Antibody variants against ribosomal protein uL18

The target is large ribosomal subunit protein uL18: MITQIDRKAIRMKKHKRVRKSVFGTAERPRLAVFRSLNHIYAQVINDELGVTLATASSLDAEFKAAELAGGNVEGAKKVGDLVAKRALEKGVSKVVFDRGGNIYHGRIAAVAEAAREAGLEF

The starting antibody Fv, numbered sequentially along each chain: VH: QVQLVQSGAEVKKPGSSVKVSCKASGGSFDYYYMHWVRQAPGQGLEWIGRIGPEKGVTNYNQKFKGRATITADKSTSTAYMELSSLRSEDTAVYYCARGETGPFIYFDYWGQGTLVTVSS VL: QIQLTQSPSSLSASVGDRVTITCSASSSVFFIYWYQQKPGKAPKAWIYYPSELESGVPSRFSGSGSGTDYTLTISSLQPEDFATYYCQQLEGPSWTFGGGTKVEIK

Predicted structure:
């Protein structure tokens, strides 16, 4: 009998492995990205304090006002732009990127590229 | 599989201290925050504090600062919460809970709870 | 500190009913998380990133909201759903919980 694989548990295991090599400090916080089927989320985190400094997602009012979808690259670019601008407002210009166990492609890459274009260094 | 196993129930007198343990197994103890949360009978959840990975940086709810001390022993994968100067209002179930700091910032595993009863 | 007010504090409902629970923050928060707690048991993670269901949570559960106002909805209440539900915000370094909403059988 074949048991169903828990895709969330697999992704969490992969993220733990990446997390071991990626740690955000006050000087260079962690830009973490999570994607679901219909949404995309980004956070800028000081791991030393366990504090989130900035966030953006496809659930934001500003994102919804742009009438974009979180399930595609265009929406991911908007989230990357938003999180970067919000981080810059908090005085964060340098980050370390955490792709959260996801392949650097599609929506994940779009967040990172848009964040760089908005002024984050990584 | 991650498990958090807490020490057994305790009965304490006012003015004394209690130290509750939380032993983690089946996961990487060193990569996660350990949080302590309490629940008085018939009441909601109240965050006490946490201890972070690696450096063991602690943060406390201001309500408990000065009375609560959270520590960890990496060699035994065990966290501890000590509450001093106990009063009857400290009667509660005390939980440890594991917290991630990544995209899953929530308490994903909880201990079974430790009942601490403070009676005169 | 950000305070979370859950409403109602308790409710009685029948199997098959649609149930809506609210969580209101005293100021805008990044995300709200939901936990389910049954009597004598530790809480369980239930909904994260206001709308993402934890593994094993039935699809009759949904979460929504942003800013200050968040909801948990059960589209058709089942016997196993009678529990207390807590919301939580993670502004760090302080982790605030709502007061809870007890869902009881009518």
């Amino acid at each position: 009998m074949i048991t169903q694989i828990d895709r969330k548990a697999i992704r969490m295991k992969k993220h733990k492995r990446v997390r071991k090599s990626v740690f955000g400090t006050a000087e260079r916080p962690r830009l973490a990205v999570f994607r679901s089927l219909n949404h995309i989320y980004a956070q800028v985190i000081n791991d030393e304090l366990g504090v989130t400094l900035a966030t953006a997602s496809s659930l934001d009012a500003e994102f919804k006002a742009a009438e974009l979808a979180g399930g595609n690259v265009e929406g991911a670019k908007k989230v990357g732009d938003l999180v970067a601008k919000r981080a810059l407002e908090k005085g964060v210009s340098k980050v370390v990127f955490d792709r959260g166990g996801n392949i650097y492609h599609g929506r994940i890459a779009a967040v990172a590229e848009a964040a760089r274009e908005a002024g984050l260094e990584f | 599989q991650v498990q958090l196993v807490q020490s057994g129930a305790e009965v304490k007198k006012p003015g004394s201290s209690v130290k509750v343990s939380c032993k983690a197994s089946g996961g990487s103890f060193d990569y996660y925050y350990m949080h302590w949360v309490r629940q008085a009978p018939g009441q909601g959840l109240e965050w006490i504090g946490r201890i972070g990975p690696e450096k063991g940086v602690t943060n406390y709810n201001q309500k408990f600062k000065g009375r609560a001390t959270i520590t960890a022993d990496k060699s035994t994968s065990t966290a501890y919460m000590e509450l001093s100067s106990l009063r009857s209002e400290d009667t509660a179930v005390y939980y440890c809970a594991r917290g991630e700091t990544g995209p899953f910032i929530y308490f994903d595993y909880w201990g079974q709870g430790t009942l601490v009863t403070v009676s005169s | 500190q950000i305070q979370l007010t859950q409403s109602p504090s308790s409710l009685s409902a029948s199997v098959g009913d649609r149930v809506t629970i609210t969580c209101s923050a005293s100021s805008s928060v990044f995300f709200i998380y939901w936990y389910q707690q049954k009597p004598g048991k530790a809480p369980k993670a239930w909904i994260y990133y206001p709308s993402e269901l934890e593994s094993g949570v039935p699809s009759r559960f949904s979460g929504s909201g942003s800013g200050t106002d968040y909801t948990l909805t059960i589209s058709s209440l089942q016997p196993e759903d009678f529990a207390t539900y807590y919301c939580q915000q993670l502004e760090g370094p302080s982790w605030t919980f709502g007061g809870g909403t007890k869902v009881e059988i009518k």

All structures and binding outcomes here are computed predictions, and none comes from an experiment.

Problem: What follows from heavy R50S in CDR-H2 with light W95Y in CDR-L3?

Solution: The pair is predicted to strengthen binding and becomes the working design. Heavy Ser50 gives up arginine's hydrogen bond to the target's Leu49 backbone. Light Tyr95 bonds to the backbone of target Gly50, which tryptophan only grazes. Its hydroxyl may suit this site, though neither replacement is tested alone.

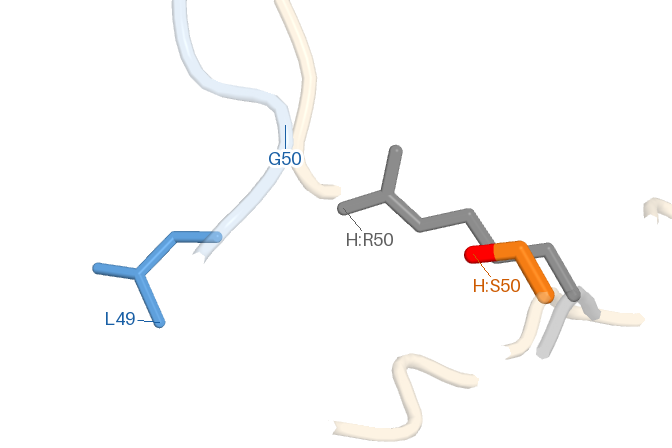
Heavy R50S near target Leu49 and Gly50, with the old side chain gray, the new one orange and target residues blue. Each close-up shows one of several predicted models, with close polar atoms joined by dashes; some don't hold up in repeat predictions, and the text doesn't count them.

Problem: How do light F30H and F31H in CDR-L1 fare?

Solution: They come out far behind in the prediction and are dropped. Light Phe30 rests on target Thr52 and Thr55, and light Phe31 on target Tyr41, Gln43 and Thr55. Smaller, more polar histidines may cover these strands poorly, but the mutant cannot be placed reliably.

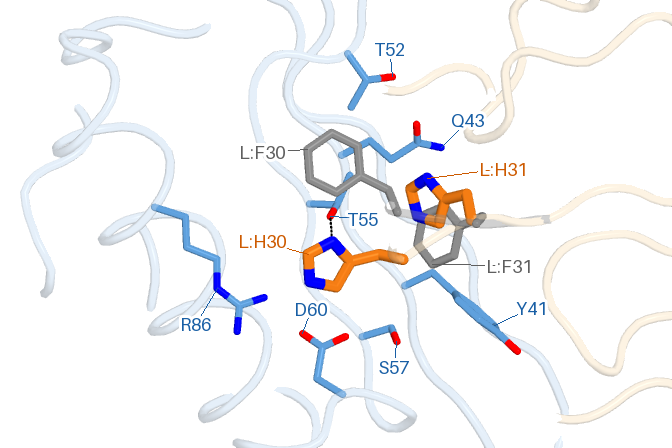
Light F30H and F31H with target Tyr41, Gln43, Thr52 and Thr55.

Problem: What does heavy G52Y do in CDR-H2?

Solution: It is expected to enhance affinity greatly and joins the working design. Glycine makes no lasting contact, whereas tyrosine lies against target Arg19 and Phe23, probably filling unused space. Nearby, heavy Lys55 trades its salt bridge with target Glu48 for contact with target Phe23.

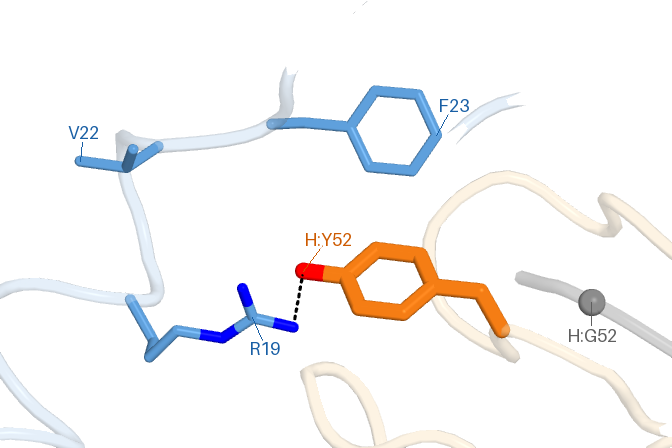
Heavy G52Y with target Arg19, Val22 and Phe23.

Problem: What about heavy S28K in CDR-H1 with light E52Y in CDR-L2?

Solution: This mutant is predicted to impair binding severely and is set aside. Light Glu52 hydrogen-bonds to target Ser36 and Tyr41, while the bulkier tyrosine only brushes that serine. Heavy position 28 switches from target Lys16 to Val18, and the antibody shifts. The lost carboxylate bonds are a plausible cause, but either replacement could contribute.

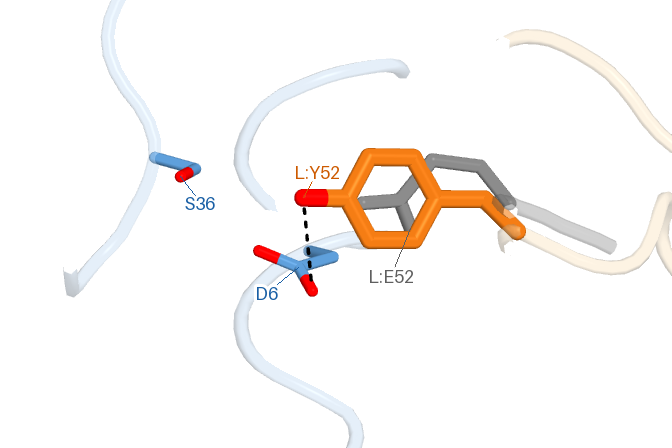
Light E52Y near target Asp6 and Ser36, with the old binder overlaid on the new pose.

Problem: How do heavy Y52F in CDR-H2 and F104E in CDR-H3 compare with the working design?

Solution: Predicted binding is about the same, so neither is kept. Heavy Phe52 still meets target Arg19 and Phe23, suggesting that the ring matters more than the hydroxyl. Heavy Glu104 replaces faint contacts with a salt bridge to target Arg30, perhaps offset by repulsion from target Asp47.

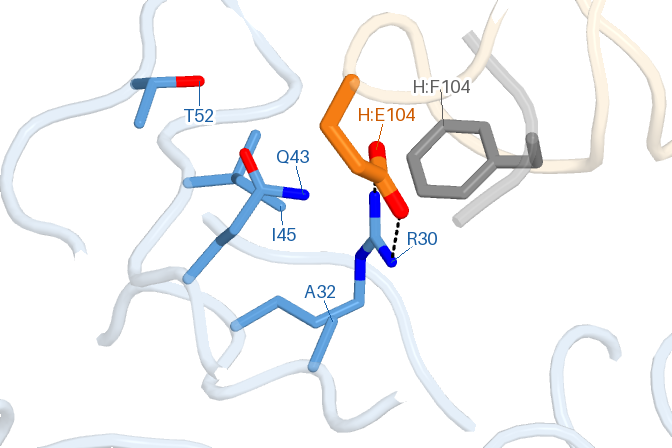
Heavy F104E near target Arg30, Gln43 and Ile45, with the old binder overlaid on the new pose.

Problem: What is the effect of heavy T101V in CDR-H3?

Solution: The prediction hardly moves, and threonine stays. It only grazes target His15, and valine finds no steady partner, so there seems little to lose with the hydroxyl.

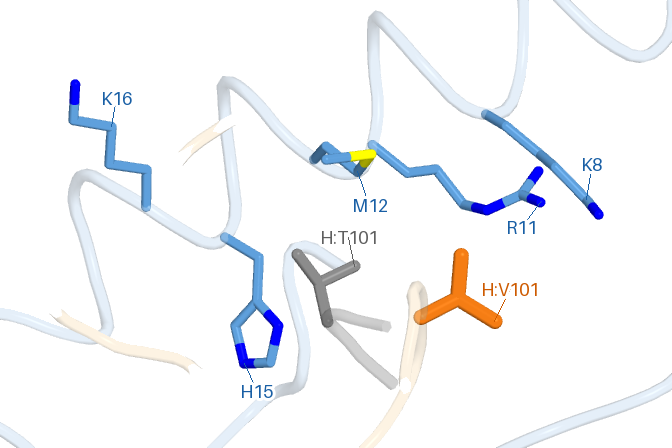
Heavy T101V with target Met12, His15 and Lys16.

Problem: What happens with heavy Y31K and Y33F in CDR-H1?

Solution: Expected affinity is similar, and both tyrosines remain. Heavy Lys31 exchanges contacts with target Arg19 and Lys20 for one with Ser21. Lacking a hydroxyl, heavy Phe33 loses the hydrogen bonds to target Asp47. A new bond from heavy Tyr52 to target Ser21 may compensate.

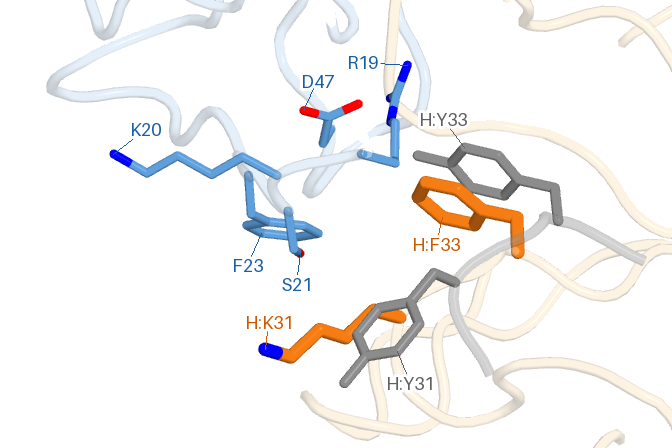
Heavy Y31K and Y33F with target Arg19, Lys20, Ser21 and Asp47.

Problem: And if heavy Y33F comes with light Y49L in CDR-L2?

Solution: The mutant draws level in the prediction and is not adopted. The bonds to target Asp47 vanish again. Light Leu49 loses tyrosine's bond to target Gln43 but keeps its contact with target Phe34 and Tyr41, so hydrophobic packing may suffice here.

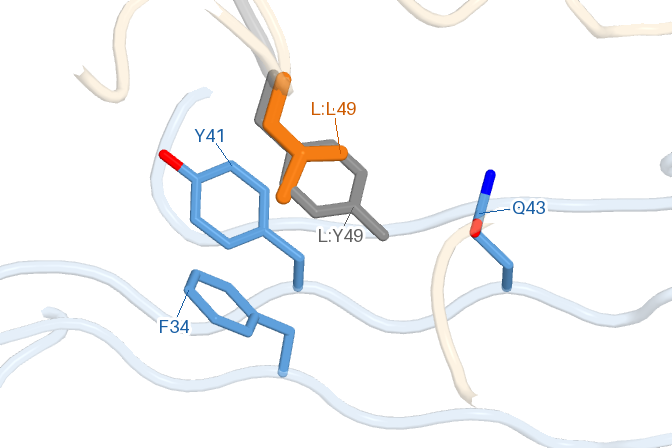
Light Y49L with target Phe34, Tyr41 and Gln43.

Problem: What do heavy F104D and I105H do in CDR-H3?

Solution: They leave predicted binding much as it is and are not retained. Heavy Asp104 forms a salt bridge with target Arg30, and heavy His105 skims target Ile45 and Asp47. The original residues make little contact, so the contacts do not explain the lack of gain.

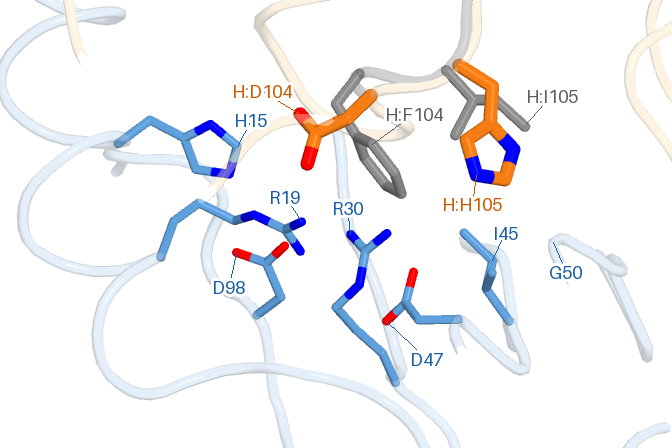
Heavy F104D and I105H with target Arg30, Ile45 and Asp47.

Problem: How does heavy Y32R in CDR-H1 fare alongside heavy T101P in CDR-H3?

Solution: No clear change in affinity is expected, and the working design stands. Both positions go from glancing to closer contact: heavy Arg32 bonds to the target's Lys16 backbone, and the heavy Pro101 backbone to target Arg19 and Arg30. Heavy Tyr31 loses its packing against target Arg19, possibly cancelling the benefit.

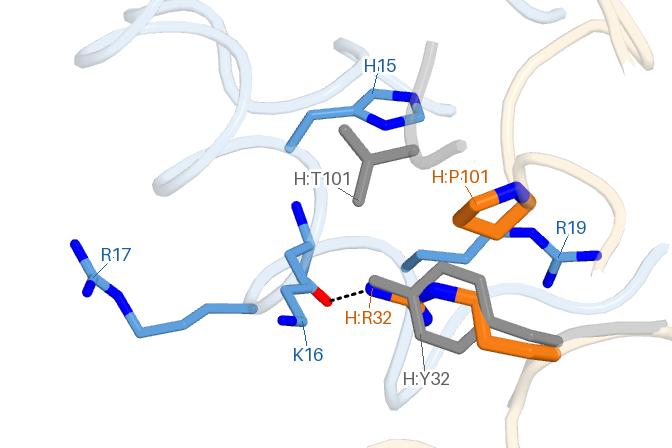
Heavy Y32R and T101P near target His15, Lys16 and Arg19, with the old binder overlaid on the new pose.

Problem: What comes of heavy T101L in CDR-H3 with light P93Q in CDR-L3?

Solution: The pair is predicted to weaken binding and is dropped. Heavy Leu101, like threonine, scarcely reaches the target. Light Gln93 loosens proline's contact with target Val51, and the backbone bond between light Glu91 and target Thr52 disappears. The rigid proline may help hold this loop in shape.

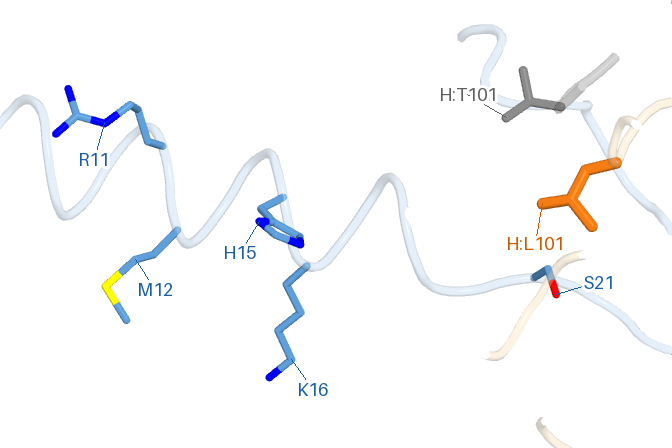
Heavy T101L with target Met12, His15 and Lys16.

Problem: What about heavy G27D in CDR-H1 with light S55I in CDR-L2?

Solution: The prediction is roughly a tie, and neither carries forward. Heavy position 27 still only brushes target Lys16. Light Ile55 sits more closely than serine against target Gln4 and Lys8, but these polar partners may offer a hydrophobic side chain little.

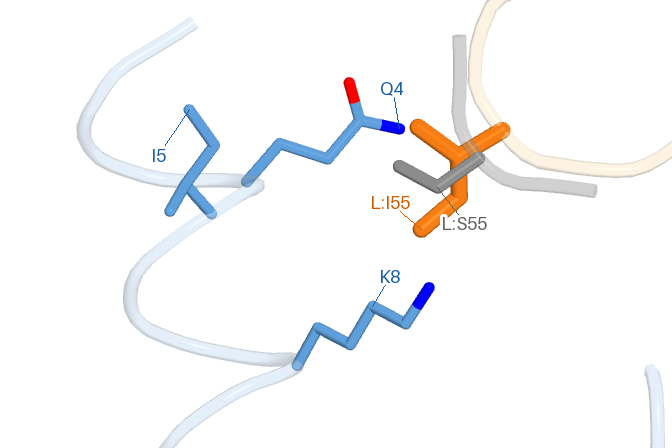
Light S55I with target Gln4, Ile5 and Lys8.

Problem: How do light Y49Q in CDR-L2 and Y95F in CDR-L3 perform?

Solution: They are expected to reduce affinity sharply, so both tyrosines stay. Light Gln49 keeps contact with target Tyr41 but loses Phe34 and Gln43. Light Phe95 meets target Val51 but lacks the hydroxyl that bonds to target Gly50, and the antibody shifts. Either loss could matter.

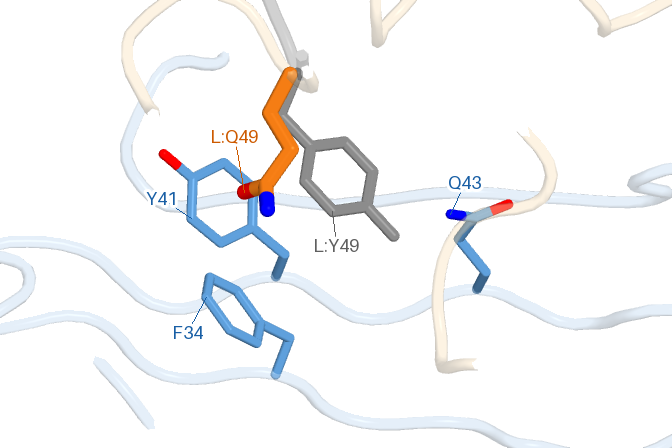
Light Y49Q with target Phe34, Tyr41 and Gln43.

Problem: What follows from heavy N59L in CDR-H2 with light P50T in CDR-L2?

Solution: This mutant comes out ahead in the prediction and becomes the working design. Heavy Leu59 forgoes asparagine's bond to the target's Glu48 backbone and extends its packing from target Leu49 to Gly50, which may suit a nonpolar side chain. Light Thr50 just reaches target Leu59, where proline has no steady contact, and light Phe31 gains contact with target Ser57. The credit cannot be divided.

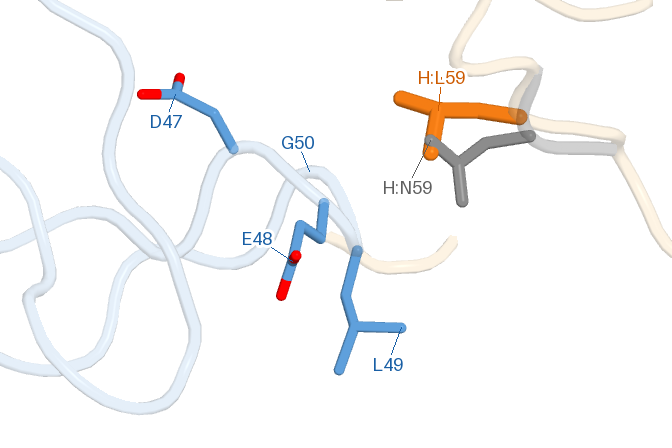
Heavy N59L with target Glu48, Leu49 and Gly50.

Problem: What do heavy E54D in CDR-H2 and light S51T in CDR-L2 do?

Solution: Predicted binding is essentially unchanged, and neither is kept. Heavy Asp54 bonds to target Ser21 where glutamate has no stable partner, perhaps merely replacing a bond to water. Light Thr51, like serine, only skims target Tyr41 and Leu59.

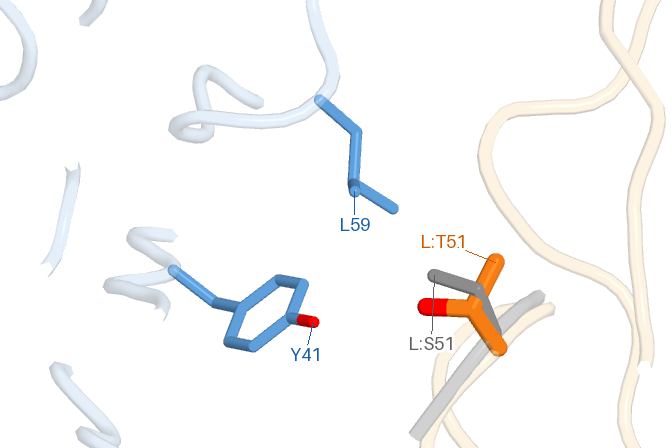
Light S51T with target Tyr41 and Leu59.

The best design overall carries heavy R50S, G52Y and N59L with light P50T and W95Y. It comes out far ahead of the start in the prediction, with a confidently modelled interface.

Its sequence is: VH: QVQLVQSGAEVKKPGSSVKVSCKASGGSFDYYYMHWVRQAPGQGLEWIGSIYPEKGVTLYNQKFKGRATITADKSTSTAYMELSSLRSEDTAVYYCARGETGPFIYFDYWGQGTLVTVSS VL: QIQLTQSPSSLSASVGDRVTITCSASSSVFFIYWYQQKPGKAPKAWIYYTSELESGVPSRFSGSGSGTDYTLTISSLQPEDFATYYCQQLEGPSYTFGGGTKVEIK

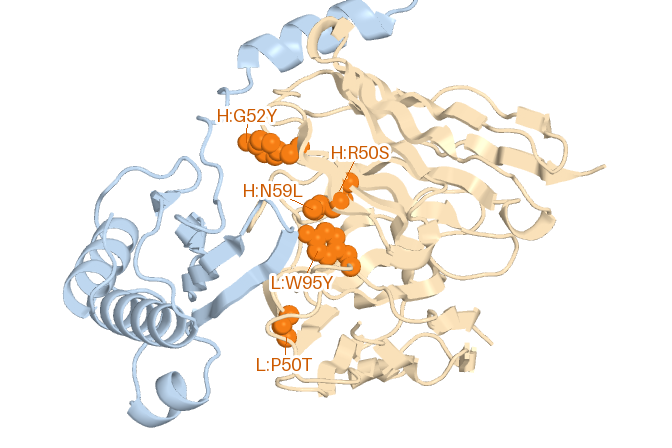
The final complex, with the target pale blue, the binder pale orange and side chains that differ from the start as orange spheres.

On the heavy chain, the predictions favor an aromatic ring at position 52 against target Phe23, the only gain traced to a single replacement. Leucine at heavy 59 over target Leu49 and Gly50 is favored as part of a pair.

On the light chain, where all evidence comes from paired replacements, they favor Phe30 and Phe31 across the target's strands, a hydrophobic side chain at 49 against target Phe34 and Tyr41, and Glu52 bonding to target Ser36 and Tyr41. Light Pro93 and Tyr95 suit target Val51 and the Gly50 backbone.

The predictions argue against histidines at light 30 and 31, glutamine at light 49 or 93, tyrosine at light 52 and loss of the hydroxyl at light 95. Mutants that add a salt bridge to target Arg30 bring no clear predicted gain.